Editing a nanobody against an ABM domain-containing protein

A phenylalanine in a short loop between helices marked the site on the target, an ABM domain-containing protein from Gammaproteobacteria. The binder was a nanobody (VHH). All structures and outcomes were computed from modelled interfaces, and none was measured.

Target sequence: MSNKAVTHIGTLYAKPEHVDNLIQSFEGLKQAAGYISHECFRDLEDSNKLTLVEQWESKRDHENFVNAFSEEVMEQWLGMLSQEGEDSYYEKL

Starting nanobody: QVQLQESGGGLVQAGGSLRLSCAASGNIESVIFTGWYRQAPGKEREFVAGILFGVVLLYADSVKGRFTISRDNAKNTVYLQMNSLKPEDTAVYYCAVYRFSSKRTNTQKDYWGQGTQVTVSS

Predicted starting complex, target first:
């Protein structure tokens, strides 16, 4: 069960000056082991609010991707955000 | 295994320019970050600039507007153009690469070059 495919959905709030760079950063998902696909959605009420929907071969693969970054790289990426977002894993029905 | 070779360091007058190169070879698939770090004598190593996911350019505040990072995919080489150099930029500059494996990994899947000396005279 731990290796079954999952959907990861996250909400990200970008600083206005960084929103385009944040969107571009999602291309990096394609390099991860276990990556299947992703879609990025811009909120119609807040153009700096993004929802990222990702398909992964397993929850472990997504966790490995997130854990591969150094603290320095993660700090720079997080610096593009204006506030904390939310994320969860789902089973596709 | 990834091998990294830095080049382009040297002695330059304040206000001058240098371009550093980092040529990568070996198992470079799944590289997620390539960056430049520097370490001055008696100081901790610090981040300078990087390319995240091949597209996002990142800079330390101390170098924004003066340094530009870029990549030549055909040569597997990352460049750091350093303009308006100051004596405070004097350091050994290191290229680093982080890549994924098929198993959970941490920052210990990083690879480092041997460094290139940059000396900026007043």
């Amino acid at each position: 069960m731990s290796n079954k495919a999952v959907t990861h959905i996250g909400t990200l709030y970008a600083k206005p000056e960084h929103v385009d760079n944040l969107i571009q950063s999602f291309e990096g998902l394609k390099q991860a082991a276990g990556y299947i696909s992703h879609e990025c959605f811009r909120d119609l009420e807040d153009s700096n609010k993004l929802t990222l929907v990702e398909q992964w071969e397993s929850k472990r693969d997504h966790e490995n991707f997130v854990n591969a970054f150094s603290e320095e790289v993660m700090e720079q990426w997080l610096g593009m955000l204006s506030q904390e977002g939310e994320d969860s894993y789902y089973e596709k029905l | 295994q990834v091998q990294l070779q830095e080049s382009g360091g040297g002695l330059v007058q304040a206000g001058g320019s240098l371009r550093l190169s980092c040529a990568a070879s070996g198992n470079i698939e799944s590289v997620i970050f390539t960056g430049w770090y520097r370490q001055a004598p008696g100081k901790e190593r610090e981040f300078v600039a990087g390319i995240l996911f091949g597209v996002v350019l990142l800079y330390a505040d101390s170098v924004k507007g003066r340094f530009t990072i870029s990549r030549d995919n055909a040569k597997n080489t990352v460049y750091l153009q350093m303009n308006s150099l100051k004596p405070e930029d004097t350091a050994v500059y290191y290229c680093a690469v982080y890549r994924f494996s098929s198993k959970r990994t941490n920052t210990q899947k990083d690879y480092w070059g041997q460094g290139t000396q940059v000396t900026v005279s007043s």

Numbering ran sequentially along each chain, without an antibody scheme. In the starting model, that phenylalanine, target Phe69, met binder Ile32 (CDR1) and Phe53 (CDR2). Nearby, binder Phe33, Leu52 and Tyr98 lay against target Val73, and binder Phe100 (CDR3) against target Phe65 and Ala68. A script chose the edits, and each step was built on and compared with the baseline, the best design up to then.

Step 1. In the p.Ile28Leu, p.Val55Arg variant, predicted recognition of the target was better. Binder position 28 in CDR1 had no lasting target contact with either side chain. In CDR2, Val55 had rested against target Gln24, which Arg55 only grazed. These contacts did not explain the gain, and neither edit could be credited alone. Both entered the baseline.

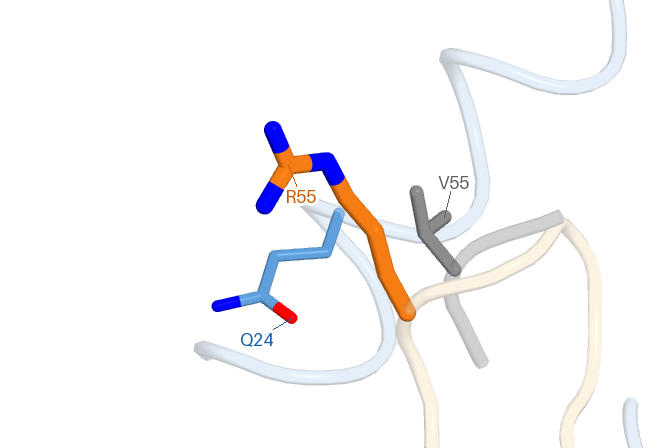
Close-up of p.Val55Arg beside target Gln24, with the old side chain gray, the new one orange and target residues blue. Only one of the repeated predictions is pictured each time, with dashes for its possible hydrogen bonds; a bond that most other predictions lack is treated as absent in the text.

Step 2. Following p.Phe100Tyr, the complex was predicted to be less stable. Binder Phe100 had sat against target Phe65, Ala68 and Phe69, whereas the variant could not be placed reliably. Tyrosine adds only a hydroxyl, which may have found neither room nor a partner in this nonpolar patch. Phe100 stayed.

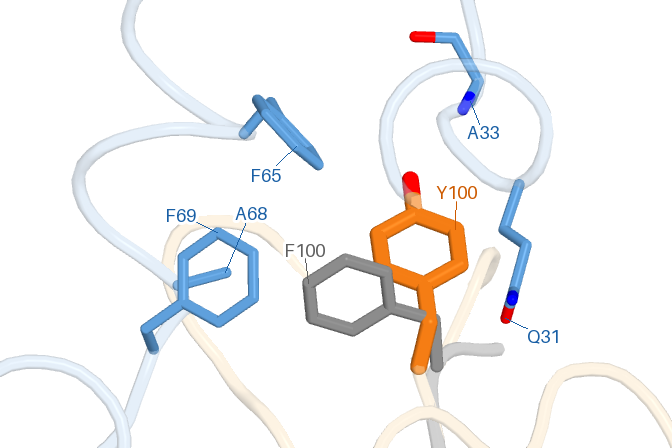
The p.Phe100Tyr edit overlaid on the baseline pose, near target Phe65, Ala68 and Phe69.

Step 3. Bottom line on p.Tyr98His: predicted binding essentially unaffected. Tyr98 in CDR3 had leaned on target Val73, and the smaller, more polar histidine scarcely reached it. That packing therefore seemed to contribute little. The baseline kept Tyr98.

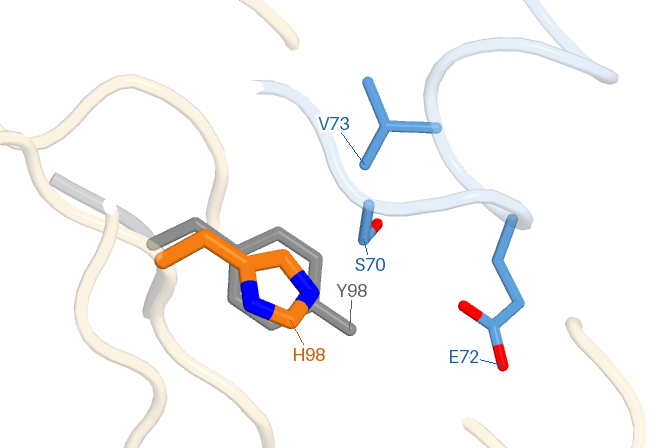
The p.Tyr98His edit with target Ser70, Glu72 and Val73.

Step 4. Against the baseline, p.Phe53Tyr was much weaker in predicted binding. Binder Phe53 had lain across target Ser25, Gly28 and Phe69, and the variant had no dependable pose. Glycine lacks a side chain and can let a ring settle close to a helix, so an added hydroxyl plausibly disturbed a snug fit. The edit was dropped.

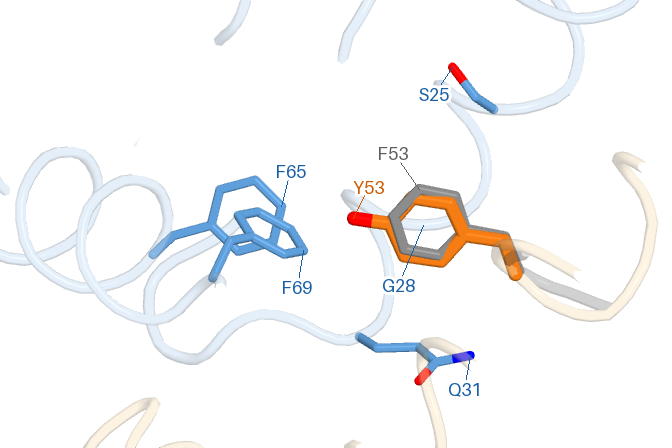
The p.Phe53Tyr edit among target Ser25, Gly28, Phe65 and Phe69.

Step 5. With p.Phe53His applied to the binder, predicted binding went down sharply. No convincing arrangement replaced the packing against target Ser25, Gly28 and Phe69. Histidine is smaller than phenylalanine, so excess bulk could not account for both this result and the tyrosine one. Both rings are more polar, suggesting that the spot favored a purely nonpolar ring. Phe53 was retained.

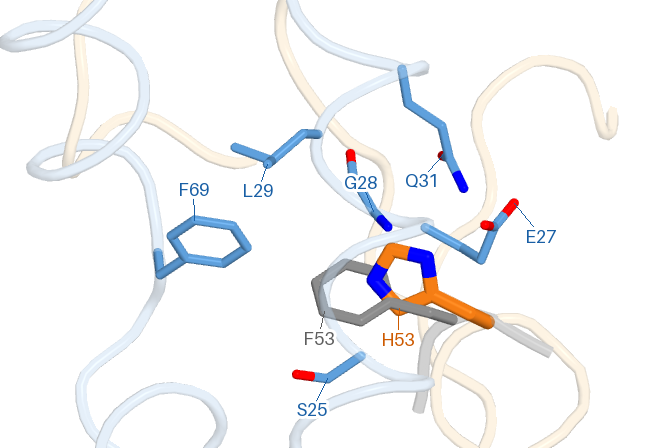
The p.Phe53His edit overlaid on the baseline pose, near target Ser25, Gly28 and Phe69.

Step 6. Evaluated p.Ser30His, p.Leu52Glu, p.Val56His and p.Arg104Tyr. Verdict: a large predicted loss. Binder Val56 had packed against target Asn21, Gln24 and Ser25. The other contacts had been faint: binder Ser30 with target Gln31, Leu52 with Val73, Trp77 and Met80, and Arg104 with Ala33. The variant's placement was uncertain. A glutamate beside three hydrophobic residues was a plausible liability, though no edit was isolated. None was kept.

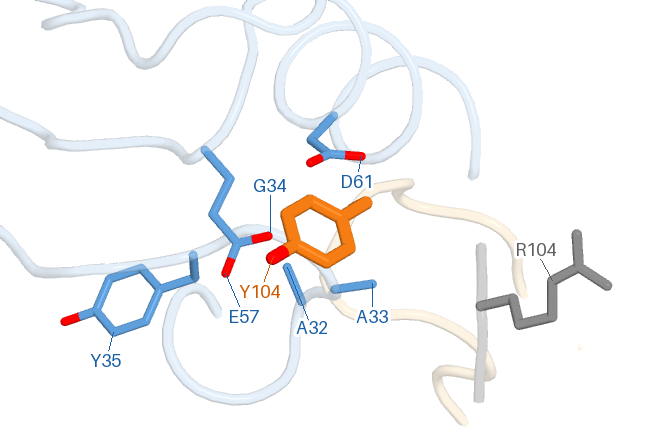
The p.Arg104Tyr edit overlaid on the baseline pose, near target Ala32, Ala33 and Asp61.

Step 7. In the p.Ser30Ala, p.Leu58Glu, p.Tyr98Met, p.Asn106Ser variant, predicted recognition was far poorer. Asn106 in CDR3 had nestled against target Ala32, Ala33, Asn64 and Phe65, hydrogen bonding to the backbone of Ala33 and Asp61. Binder Leu58 had met target Gln76, Tyr98 had met Val73, and Ser30 had brushed Gln31. No reliable pose emerged. Serine may have been too short to reach the backbone partners, but the other edits could also have been responsible. The baseline stood.

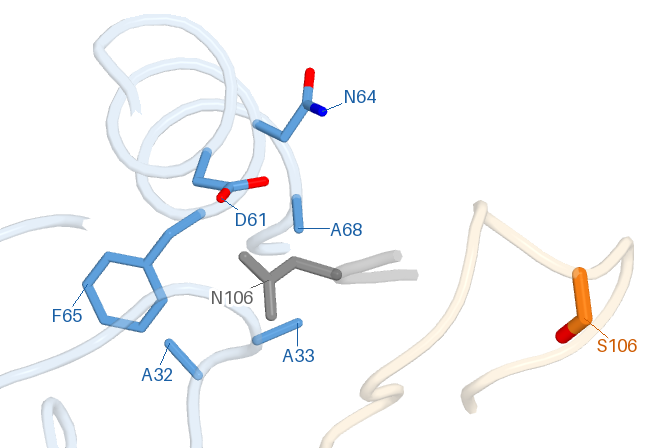
The p.Asn106Ser edit overlaid on the baseline pose, near target Ala33, Asp61, Asn64 and Phe65.

Step 8. Following p.Ile32Ala and p.Phe53Met, the modelled complex was much less stable. Both original binder residues had touched target Phe69, with Phe53 also covering Ser25 and Gly28, and the variant did not settle convincingly. Alanine shortens one nonpolar contact and methionine replaces a flat ring with a flexible chain, so together they probably left Phe69 poorly covered. Both were discarded.

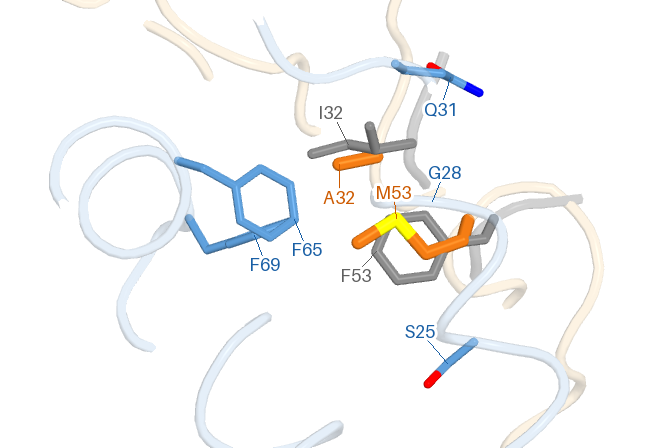
The p.Phe53Met and p.Ile32Ala edits with target Ser25, Gly28 and Phe69.

Step 9. Bottom line on p.Leu52Ser and p.Gln108Tyr: far poorer predicted binding. Gln108 in CDR3 had packed against target Phe69 and Ser70, hydrogen bonding to the side chain and backbone of Ser70. Binder Leu52 had lightly touched target Val73, Trp77 and Met80. The variant's pose was unresolved. A polar serine at 52, a rigid ring at 108, or both may have suited these surfaces poorly. Neither was adopted.

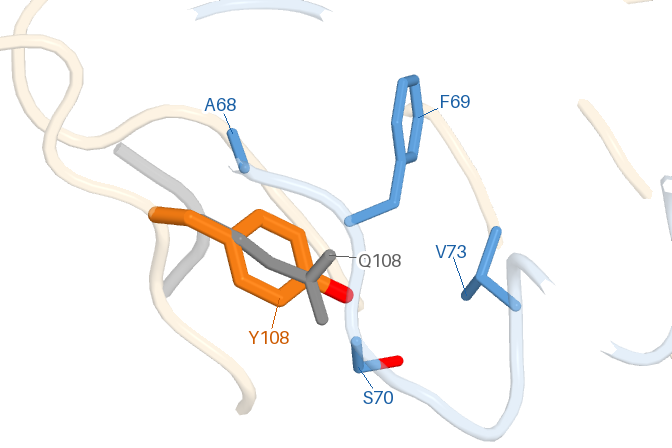
The p.Gln108Tyr edit overlaid on the baseline pose, near target Ala68, Phe69 and Ser70.

Step 10. Against the baseline, the set p.Leu52Met, p.Phe53Gln, p.Leu57His and p.Tyr98Arg was predicted to bind much more weakly. No trustworthy pose remained to replace binder Phe53's packing, Tyr98's contact with target Val73, or the light touches of Leu52 near Trp77 and Leu57 on Asn21. A polar glutamine at 53 fitted the pattern of steps 4 and 5, although its share could not be separated. The set was rejected.

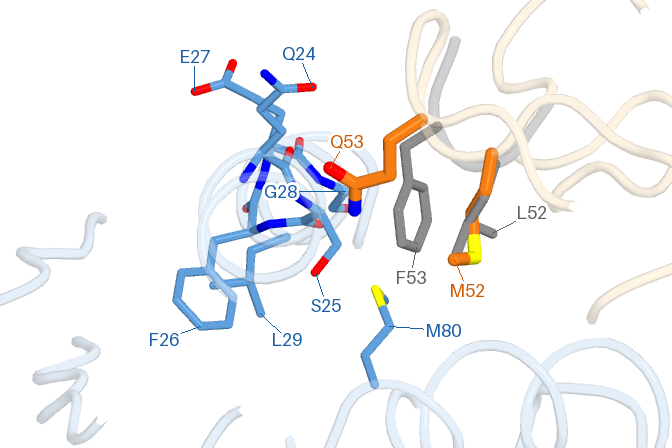
The p.Phe53Gln and p.Leu52Met edits overlaid on the baseline pose, near target Ser25, Gly28 and Met80.

Step 11. With p.Gln108Met applied, predicted binding went up. Methionine gave up glutamine's hydrogen bonds to target Ser70 and lay against target Ala68 and Phe69. Elsewhere, binder Ile32 gained contact with target Gln31, binder Tyr98 reached Ser70, and framework Arg45 formed a salt bridge with target Glu72. The hydrogen bonds were apparently dispensable, and the benefit may have come from nonpolar packing or the accompanying adjustments. Met108 joined the baseline.

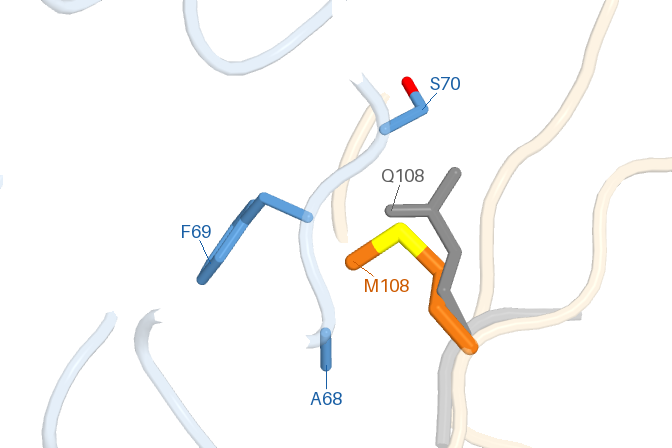
The p.Gln108Met edit with target Ala68, Phe69 and Ser70.

Step 12. Evaluated p.Met108Arg. Verdict: a predicted loss. Arginine hydrogen bonded to the backbone of target Ala68 and packed against Ala68 and Ser70, but lacked methionine's contact with Phe69. Binder Val31 gained a backbone hydrogen bond to target Gln31, and binder Leu52 shifted from Trp77 to Phe69 and Val73. The Arg45 salt bridge disappeared, as did binder Val56's contact with target Asn21. In this background the losses seemingly outweighed the new bonds, and Met108 stayed.

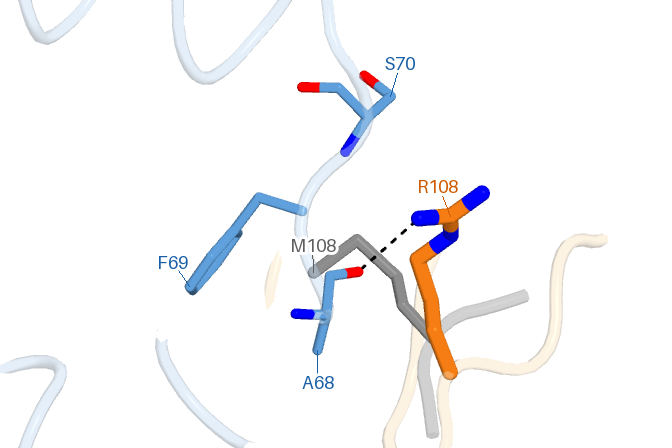
The p.Met108Arg edit with target Ala68, Phe69 and Ser70.

Step 13. In the p.Phe33His, p.Phe53Tyr, p.Tyr98Gly, p.Asn106Ser variant, predicted recognition was far poorer. Binder Phe33 and Tyr98 had shared target Val73, and Tyr98 had also touched Ser70 and hydrogen bonded to Glu72. The Phe53 packing and Asn106 backbone bonds were at stake too, and the variant could not be positioned with confidence. Tyr53 had been very costly alone and might have sufficed here. Nothing was carried forward.

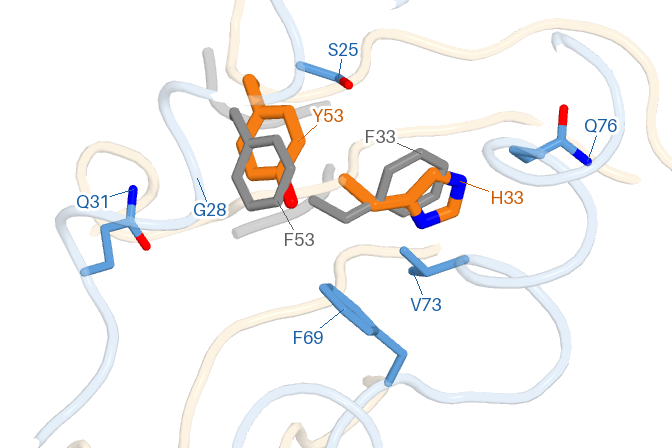
The p.Phe53Tyr and p.Phe33His edits with target Gly28, Phe69 and Val73.

Step 14. Following p.Ser30Arg, p.Val56Leu, p.Leu57Val and p.Asn106Gln, the complex was predicted to be much less stable. Binder Ser30 and Leu57 had only skimmed target Gln31 and Asn21, while Val56 and Asn106 had been well seated. No credible pose was found. Leucine and glutamine each add a carbon, which could have crowded the helix around target Gln24 or displaced the amide from the backbone of Ala33 and Asp61. The cause stayed open and the baseline unchanged.

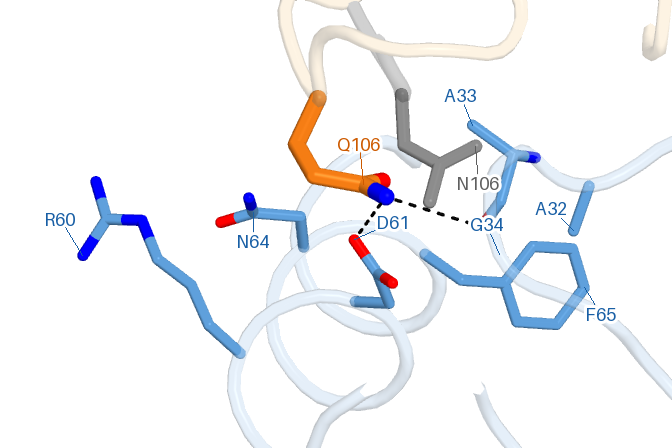
The p.Asn106Gln edit with target Ala33, Asp61, Asn64 and Phe65.

Step 15. Bottom line on p.Glu29Asp, p.Phe33Asp, p.Tyr98His and p.Met108Arg: greatly improved predicted binding. Binder position 29 remained without a stable target contact, and Asp33 kept Phe33's contact with target Val73. His98 only brushed target Ser70, losing the tyrosine's packing and its bond to Glu72. Arg108 packed against target Ala68 and Ser70 and now hydrogen bonded to the backbone of both Ala68 and Phe69. Binder Phe47, Leu52 and Phe53 gained target Glu72, Phe69 and Gln31, respectively, while the Arg45 salt bridge, Ile32's contact with Gln31 and Leu52's with Trp77 were lost.

Singly, on earlier baselines, His98 had been neutral and Arg108 harmful. Smaller side chains at 33 and 98 may have let arginine sit better against the loop's carbonyls, but no edit could be credited individually. All four entered the baseline.

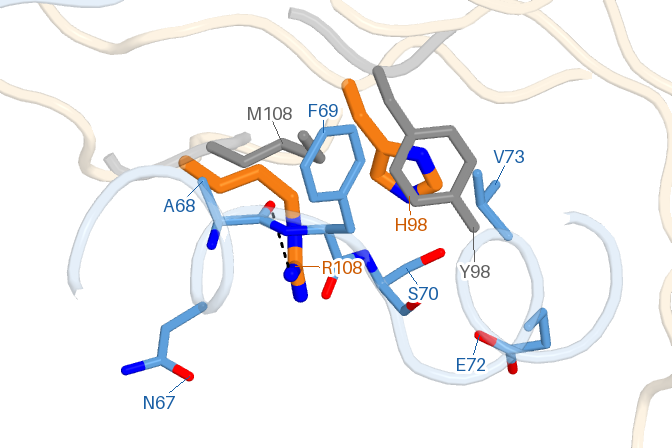
The p.Met108Arg and p.Tyr98His edits with target Ala68, Phe69, Ser70 and Val73.

Step 16. Against the baseline, p.Arg104Tyr was roughly equivalent in predicted binding. Both side chains at this CDR3 position made only glancing contact with target Ala33, as expected of a tolerant rim position. This hinted that the loss in step 6 came from the other edits. Arg104 was kept.

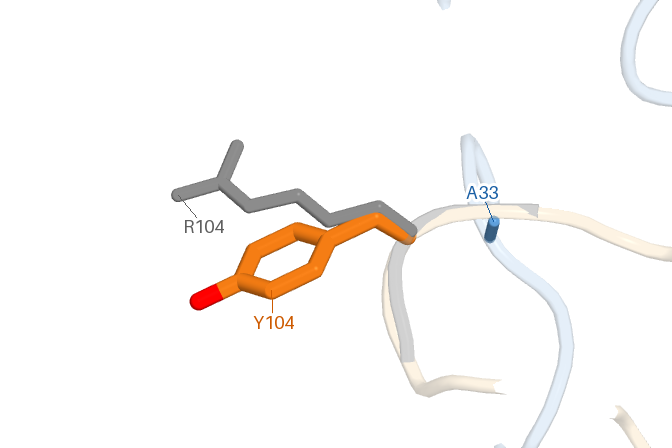
The p.Arg104Tyr edit beside target Ala33.

The best design overall came from step 15. It carried p.Ile28Leu, p.Glu29Asp, p.Phe33Asp, p.Val55Arg, p.Tyr98His and p.Gln108Arg, had a confidently modelled interface, and was predicted to bind far better than the start.

Final nanobody: QVQLQESGGGLVQAGGSLRLSCAASGNLDSVIDTGWYRQAPGKEREFVAGILFGRVLLYADSVKGRFTISRDNAKNTVYLQMNSLKPEDTAVYYCAVHRFSSKRTNTRKDYWGQGTQVTVSS

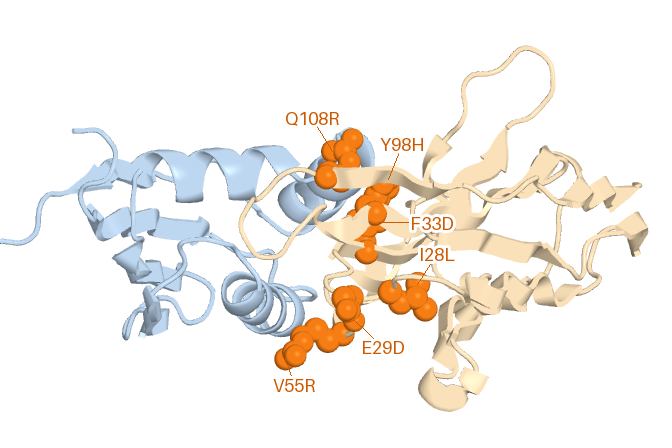
The whole final complex, with the target pale blue, the binder pale orange and side chains differing from the start as orange spheres.

The predictions favored nonpolar cover for target Phe69 and Phe65, supplied by binder Ile32, Leu52, Phe53 and Phe100. The clearest preferences were for phenylalanine at 53, over target Gly28, and at 100, beside Ala68. They also favored a side chain at 108 that fitted the target's Ala68 to Ser70 loop: methionine as a lone edit, or backbone-bonding arginine together with Asp29, Asp33 and His98.

Binder Asn106, bonded to the backbone of target Ala33 and Asp61, appeared worth preserving, as did compact Val56 on the Gln24 helix and Leu58 against Gln76, though these were changed only in groups. Positions 98 and 104 tolerated histidine and tyrosine, respectively. The predictions argued against polar rings at 53 and a hydroxyl at 100 and, less certainly, against polar residues at 52, a shorter side chain at 32 and any change of length at 106.